The starting design was a 121-residue nanobody (VHH) against an archaeal Roadblock/LAMTOR2 domain-containing protein, of which the sequence below may be a single domain. All structures and changes in binding described here were computed by a model that assessed predicted interfaces, and none was measured.

Target: MLKSLLADIVAQDDVYGAAIIDQSGFAIEANPQGPGLEKMAANVTMLLIETQRLNAQNSHTETDAKQNENQTTLTLLAERGNILLFPLANNCNLLIHTSHGTNLGKIRNHAQKLSPRISALL

Starting nanobody: QVQLVESGGGLVQAGGSLRLSCAASGFTPTRALYYWYRQAPGKEREWVAAISENGGHTRYADSVKGRFTISRDNAKNTVYLQMNSLKPEDTAVYYCNVILFSRSSKPTDYWGQGTQVTVSA

Structure prediction before any mutation:
């Protein structure tokens, strides 16, 4: 169940919140519930779109057509914390909001272990 | 200027129904995500329901699942909250919230002034 998988992520020390967001920036599931994560999801979705546009401009984009999966990850390092995005199935992303000093490698490893389980429920 | 105007609140007895509306104006109909929140006296504002851009996904707080239904009419720029089987615990000011996406600026959220819902025992 998506709620329990997000609860596992948020139970980790240094994790402020997590959400599963669709390609439009809508949070299909969020923990905690509230306007903070909803607004964060919208903002990072716009940044992801712009990042993908820049990647297409910097390369011969024919290669991107061979990959049907969203493979873009994004990590934002800021004074108020870190925001990580991990690709999921169906053009969805897993958003994780963490404290500034968190161990990003540990968070990435846990997200990678959970991503197939989350994707199976999408 | 963006405006959100909630309506449909009022006094109703427990077990009754109300339908809230949120009329949005002041922007070109584009990508918008709509939310309902509520705030009871002495409590923090809490999330109630959310609806995706095309209405394909809805999400509800556990306390209202099965009783409340969010919907939207994109032609009218209006979002609705159908509230059935109302309980005294549902007494609150209900707020409409929208997140608008724009090609020229960051997504911006807007809030309405709220509409009072009072459910008497």
């Amino acid at each position: 169940m998506l709620k329990s998988l997000l609860a596992d992520i948020v139970a980790q020390d240094d994790v402020y919140g997590a959400a599963i967001i669709d390609q439009s920036g809508f949070a299909i599931e969020a923990n905690p519930q509230g306007p903070g994560l909803e607004k964060m999801a919208a903002n990072v979705t716009m940044l992801l779109i712009e990042t993908q546009r820049l990647n297409a401009q910097n390369s011969h984009t024919e290669t991107d057509a061979k990959q049907n999966e969203n493979q873009t990850t994004l990590t934002l390092l800021a004074e108020r914390g870190n925001i990580l995005l991990f690709p999921l199935a169906n053009n969805c992303n897993l958003l994780i909001h963490t404290s500034h000093g968190t161990n990003l490698g540990k968070i990435r490893n846990h997200a990678q272990k959970l991503s197939p389980r989350i994707s199976a429920l999408l | 200027q963006v405006q959100l105007v909630e309506s449909g609140g009022g006094l109703v007895q427990a077990g009754g129904s109300l339908r809230l509306s949120c009329a949005a104006s002041g922007f070109t109909p584009t990508r918008a995500l709509y939310y309902w929140y509520r705030q009871a006296p002495g409590k923090e504002r809490e999330w109630v329901a959310a609806i995706s851009e095309n209405g394909g996904h809805t999400r509800y707080a556990d306390s209202v699942k099965g009783r409340f239904t969010i919907s939207r009419d994109n032609a009218k720029n209006t979002v609705y909250l159908q509230m059935n089987s109302l309980k005294p615990e549902d007494t609150a000011v209900y707020y409409c919230n929208v997140i608008l996406f724009s090609r020229s600026s960051k997504p911006t959220d807007y809030w309405g002034q709220g509409t009072q819902v009072t459910v008497s025992a």

Residues are numbered sequentially along each chain, not by an antibody scheme. The nanobody sat across a loop region of the target and the neighbouring helix. Its Leu33 (CDR1) and Ala50, Ser52 and His57 (CDR2) gathered around the target's loop residue Phe26. Binder Tyr35 and Arg59 both reached the target's helical Glu38, while Ile99, Phe101, Pro107 and Asp109 of CDR3 lay along the helix from Glu38 to Met46.

The framework also took part: Tyr37 rested on target Gly34 and Pro35, Trp47 rested on Gln33, and Asp62 formed a salt bridge with Lys3, which also lay near the binder's like-charged Lys65. Each mutant was made from, and compared with, the best design up to that point, called the parent.

## Arg59→Tyr

This mutant carried Arg59→Tyr in CDR2, and predicted binding was greatly diminished. In the parent, Arg59 hydrogen-bonded to the target's Ala27 backbone and to Gln33, lay against Ile28 and formed a salt bridge with Glu38. With tyrosine, the model could not place the nanobody with confidence.

Arginine has a long, flexible chain ending in a charged group that can donate several hydrogen bonds at once. A rigid, neutral ring with one hydroxyl probably could not serve all those partners. Arg59 was retained.

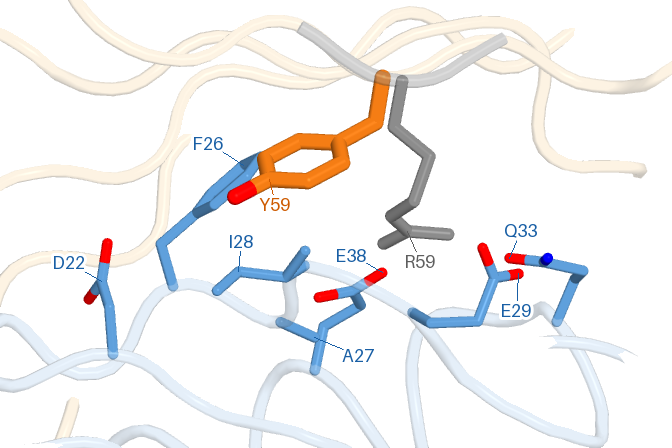
Arg59→Tyr laid onto the parent's pose near target Ala27, Ile28, Gln33 and Glu38, with the old side chain in gray, the new one in orange and target residues in blue. Each close-up shows one of several predicted models, with close polar atoms joined by dashes; some don't hold up in repeat predictions, and the text doesn't count them.

## Leu33→His

On this prediction, Leu33→His in CDR1 would make binding stronger. Leucine had touched only Phe26 of the target, whereas histidine lay against both Gly25 and Phe26. Elsewhere, binder Ile99 lost its contact with target Ala42.

A flat imidazole ring may fit an aromatic side chain and the exposed backbone of a glycine better than a branched aliphatic group does. The mutant became the parent.

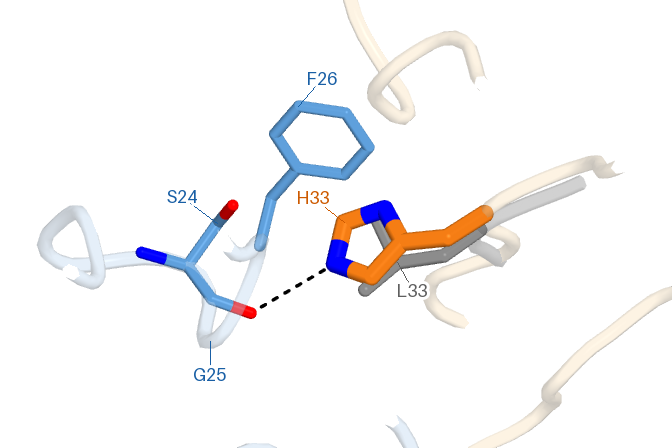
Leu33→His beside target Ser24, Gly25 and Phe26.

## Lys106→Pro

The nanobody bearing Lys106→Pro in CDR3 was predicted to bind about as well as the parent. The lysine had no lasting contact with the target, and the proline only grazed Asn43. Removing a charge and restricting the backbone seemed to matter little at this peripheral position. The substitution was not kept.

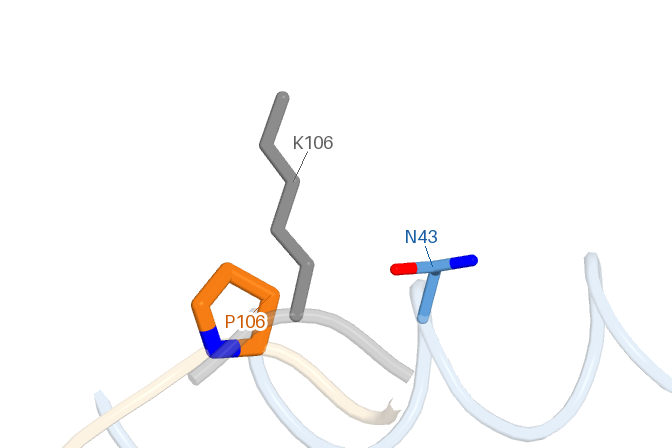
Lys106→Pro near target Asn43.

## Arg59→Val + Ile99→Gln

The pair Arg59→Val + Ile99→Gln, in CDR2 and CDR3, fell far below the parent in predicted binding. No reliable pose emerged. Valine is too short and nonpolar to replace the arginine's bonds to target Ala27, Gln33 and Glu38. Glutamine put a polar amide where isoleucine had packed against target Glu38 and Lys39.

The result agreed with the earlier loss on replacing Arg59, but the effect of Gln99 could not be separated from it. Both substitutions were dropped.

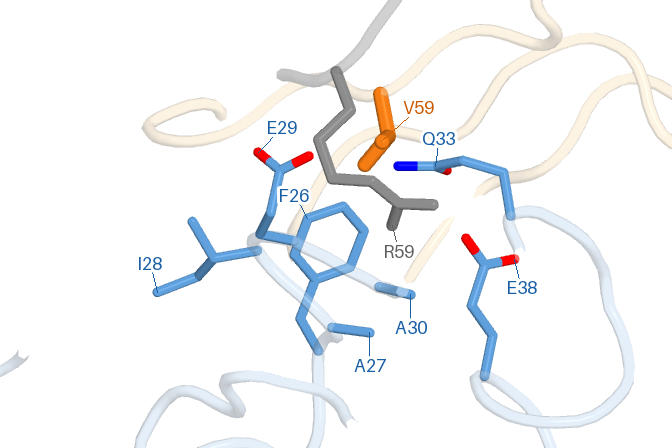
Arg59→Val among target Ala27, Ile28, Gln33 and Glu38.

## Ser105→Arg

The model estimated that Ser105→Arg in CDR3 improved binding. Neither serine nor arginine made a steady contact with the target, so direct interaction did not explain the gain.

Two contacts appeared in CDR1 instead: Arg31 settled against target Met46, and His33 hydrogen-bonded to the backbone of target Phe26. The substitution may have altered how the loops sat, though that is only an inference. This mutant became the parent.

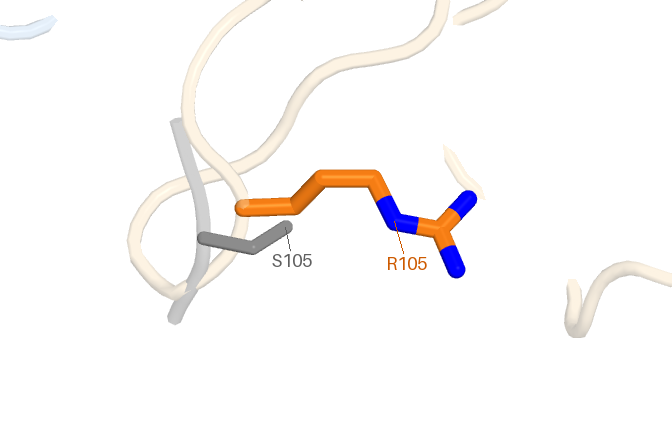
Ser105→Arg, with no target residue close enough to be drawn.

## Tyr35→Ser + Ala50→Trp

Next came Tyr35→Ser + Ala50→Trp, in CDR1 and CDR2, which sharply reduced predicted binding. In the parent, Tyr35 both packed against and hydrogen-bonded to target Glu38, and Ala50 sat against target Phe26. The mutant had no dependable placement on the target.

Serine keeps a hydroxyl but lacks the reach of tyrosine, while tryptophan may have crowded the space that Phe26 occupied. Either could have caused the loss, and neither was carried forward.

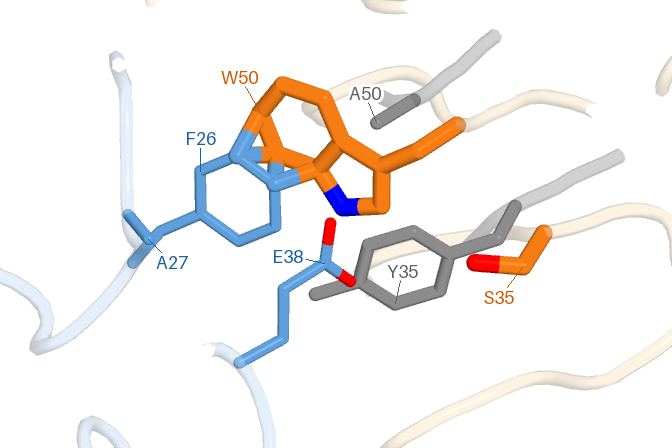
Tyr35→Ser + Ala50→Trp near target Phe26, Ala27 and Glu38.

## Ile51→Thr + Ile99→Leu

According to the prediction, Ile51→Thr + Ile99→Leu would strengthen binding. Position 51 in CDR2 only brushed target Phe26, whether it held isoleucine or threonine. In CDR3, Leu99 lay against target Glu38 and Lys39 just as isoleucine had, a setting in which a nonpolar side chain can cover the hydrocarbon stems of charged residues.

The unchanged contacts did not account for the improvement, and this mutant alone could not show which substitution mattered. Both passed into the new parent.

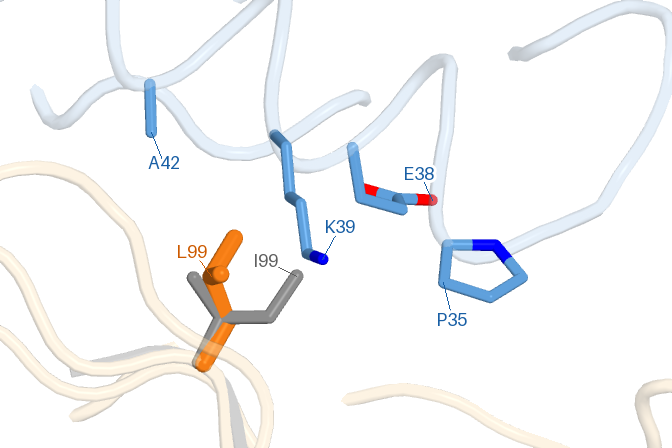
Ile99→Leu beside target Pro35, Glu38, Lys39 and Ala42.

## Phe101→Lys

With Phe101→Lys in CDR3, the nanobody was expected to bind far less well than the parent. The phenyl ring had covered Ala42 and Met46, a nonpolar patch on the target's helix. Lysine left that patch and hydrogen-bonded to the backbone of target Ser24.

Binder Glu53 gained a contact with target Ser24, and binder Pro107 one with Met46, but these did not compensate. The likely cost was the loss of a broad hydrophobic surface against the helix. Phe101 stayed.

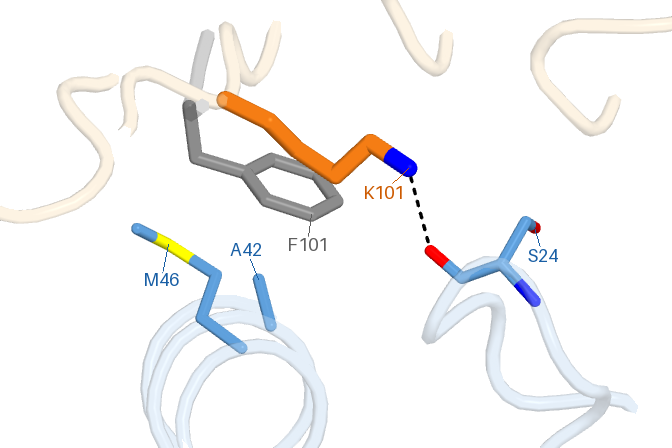
Phe101→Lys with target Ser24, Ala42 and Met46.

## Ser52→Arg + Ser102→Met

Ser52→Arg + Ser102→Met, in CDR2 and CDR3, underperformed the parent in predicted binding. Arg52 kept the serine's contact with target Phe26 and added a salt bridge with Asp22 and a hydrogen bond to Ser24. Ser102 had lightly touched target Met46, while Met102 found no steady partner.

The rest of the interface shifted. Binder Leu99 exchanged its contact with Glu38 for one with Ala42, and Pro107 reached Met46. Binder His57 no longer packed on Asp22, and Arg103 lost a salt bridge with target Glu50. These losses may have outweighed the new bonds, and the pair was discarded.

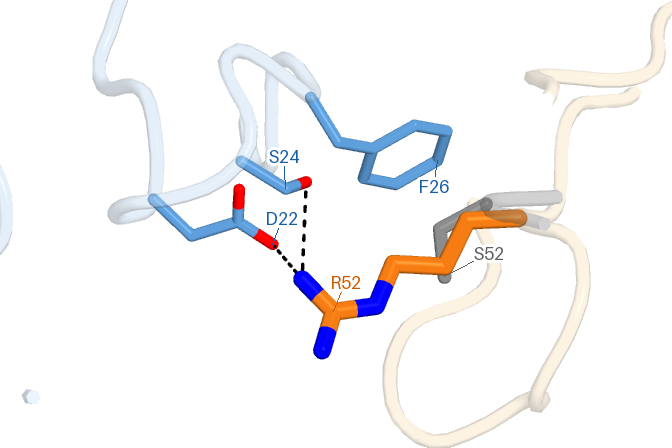
Ser52→Arg next to target Asp22, Ser24 and Phe26.

## His33→Glu

The model estimated that His33→Glu in CDR1 severely weakened binding. Histidine had rested on target Gly25 and Phe26, and with glutamate no pose could be assigned confidently.

Leucine and histidine had both been accommodated here, which suggests that the site accepts a largely uncharged packing surface. A carboxylate would be costly to bury against Phe26, on a face of the target that already carries acidic residues. His33 was retained.

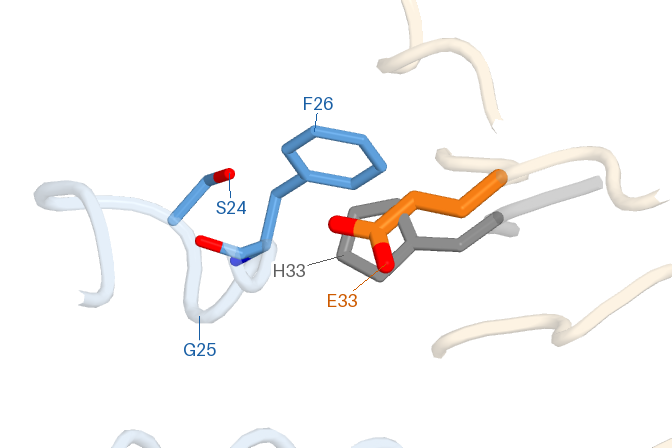
His33→Glu facing target Ser24, Gly25 and Phe26.

## Tyr35→Val + Arg103→Asn

This mutant combined Tyr35→Val + Arg103→Asn, and its predicted binding was much poorer. In CDR1, valine lost both the packing and the hydrogen bond that tyrosine had made with target Glu38. In CDR3, Arg103 had formed a salt bridge with target Glu50 while lying close to the like-charged Arg53, whereas asparagine only skimmed Met46 and Ile49.

Tyr35 had now been shortened in two mutants with large predicted losses, although each included another substitution. The parent was unchanged.

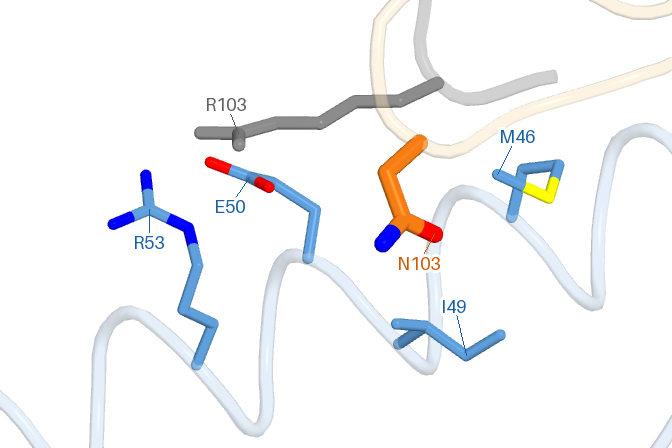
Arg103→Asn near target Met46, Ile49, Glu50 and Arg53.

## Thr51→Ile + Phe101→Leu

On this prediction, Thr51→Ile + Phe101→Leu would make binding weaker. Restoring isoleucine at position 51 left the marginal contact with target Phe26 as it was. Leu101 lost the ring's packing on target Ala42 and Met46 and only grazed Ser24 and Ala42. Binder Glu53 again came to rest on target Ser24.

Leucine is hydrophobic but may be too small to span the helical patch. However, the mutant also undid part of an earlier favourable pair, so the loss could not be assigned to position 101 alone. Neither substitution was kept.

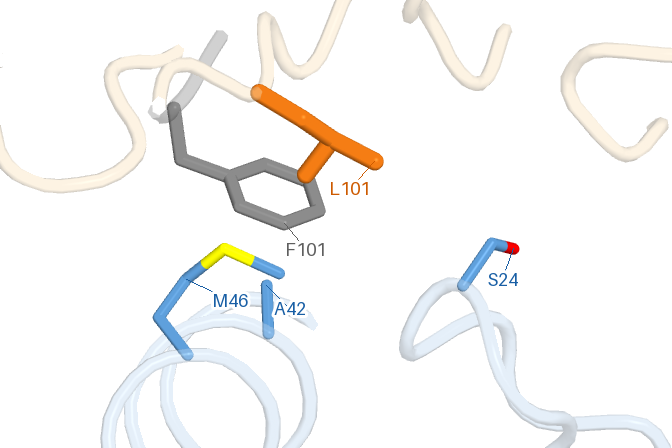
Phe101→Leu with target Ser24, Ala42 and Met46.

## Arg103→Pro

The nanobody carrying Arg103→Pro in CDR3 was modelled as binding roughly as well as the parent. Proline gave up the salt bridge with target Glu50, removed the positive charge near target Arg53 and packed against Met46. These effects may have cancelled out.

The salt bridge thus appeared dispensable, which points to Tyr35→Val as the likelier source of the loss in Tyr35→Val + Arg103→Asn, although asparagine and proline need not behave alike. The parent kept Arg103.

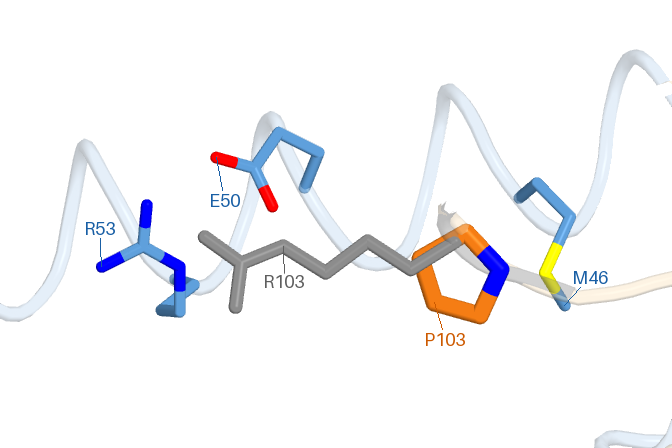
Arg103→Pro near target Met46, Glu50 and Arg53.

## Ser52→Arg

Tested alone, Ser52→Arg in CDR2 ranked below the parent in predicted binding. As before, arginine kept the contact with target Phe26, formed a salt bridge with Asp22 and hydrogen-bonded to Ser24. The neighbouring binder residue His57 lost its hydrogen bond to Asp22.

This substitution was therefore enough to lower predicted binding without Ser102→Met. In both mutants the arginine seemed to take Asp22 from His57, so its attractive new bonds may have come at the expense of an existing fit. Ser52 stayed.

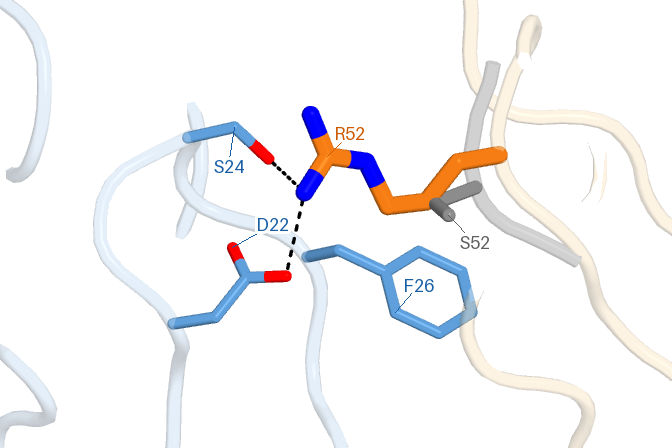
Ser52→Arg alongside target Asp22, Ser24 and Phe26.

## Leu99→Ile

The model estimated that Leu99→Ile in CDR3 left binding essentially unchanged. Both isomers lay against target Glu38 and Lys39, and binder Asp109 picked up a contact with target Pro35.

Because this reversion kept Thr51 at no clear cost, the earlier gain from Ile51→Thr + Ile99→Leu probably owed more to threonine, for reasons the contacts did not reveal. The parent retained Leu99.

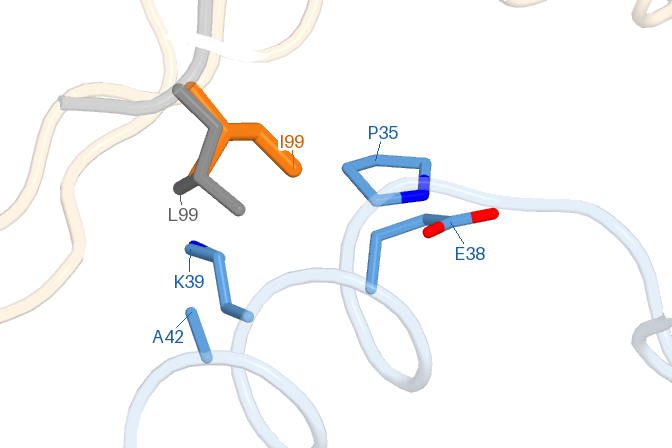
Leu99→Ile beside target Pro35, Glu38, Lys39 and Ala42.

## The resulting design

The best design carried Leu33→His + Ile51→Thr + Ile99→Leu + Ser105→Arg. It was predicted to bind far better than the starting nanobody, with moderate confidence in the modelled interface.

Final nanobody: QVQLVESGGGLVQAGGSLRLSCAASGFTPTRAHYYWYRQAPGKEREWVAATSENGGHTRYADSVKGRFTISRDNAKNTVYLQMNSLKPEDTAVYYCNVLLFSRSRKPTDYWGQGTQVTVSA

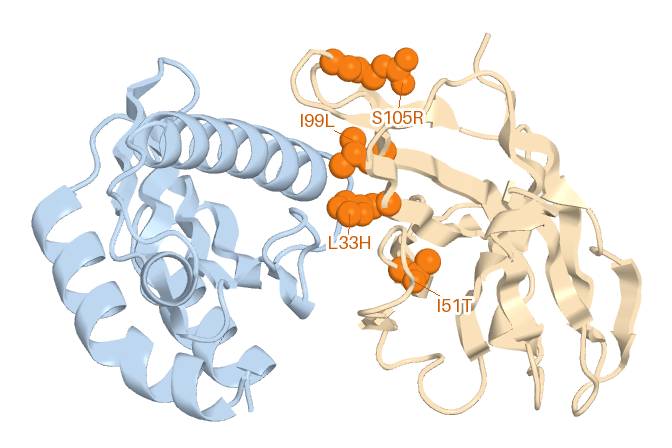
The whole final complex, with the target in pale blue, the nanobody in pale orange and the side chains that differ from the start as orange spheres.

## What the predictions favour against this target

Around the target's Gly25 and Phe26, the predictions favoured a compact cradle, with histidine at binder position 33 and a small serine at 52 that left His57 free to engage Asp22. At target Glu38 they favoured long side chains capable of hydrogen bonding: Arg59, which also tied in Ala27 and Gln33, and probably Tyr35, though it was never changed alone.

Along the helix, the preference was for an aromatic Phe101 over target Ala42 and Met46, with either leucine or isoleucine at binder position 99. Arg105 and probably Thr51 helped without an evident direct interaction, while positions 103 and 106 each tolerated proline.

The predictions argued against replacing Arg59 or putting glutamate at 33, lysine at 101 or arginine at 52. Shortening Tyr35, enlarging Ala50 and shrinking Phe101 to leucine were also suspect, on evidence from paired substitutions only. New salt bridges and hydrogen bonds did not improve predicted binding when they displaced contacts the nanobody already had.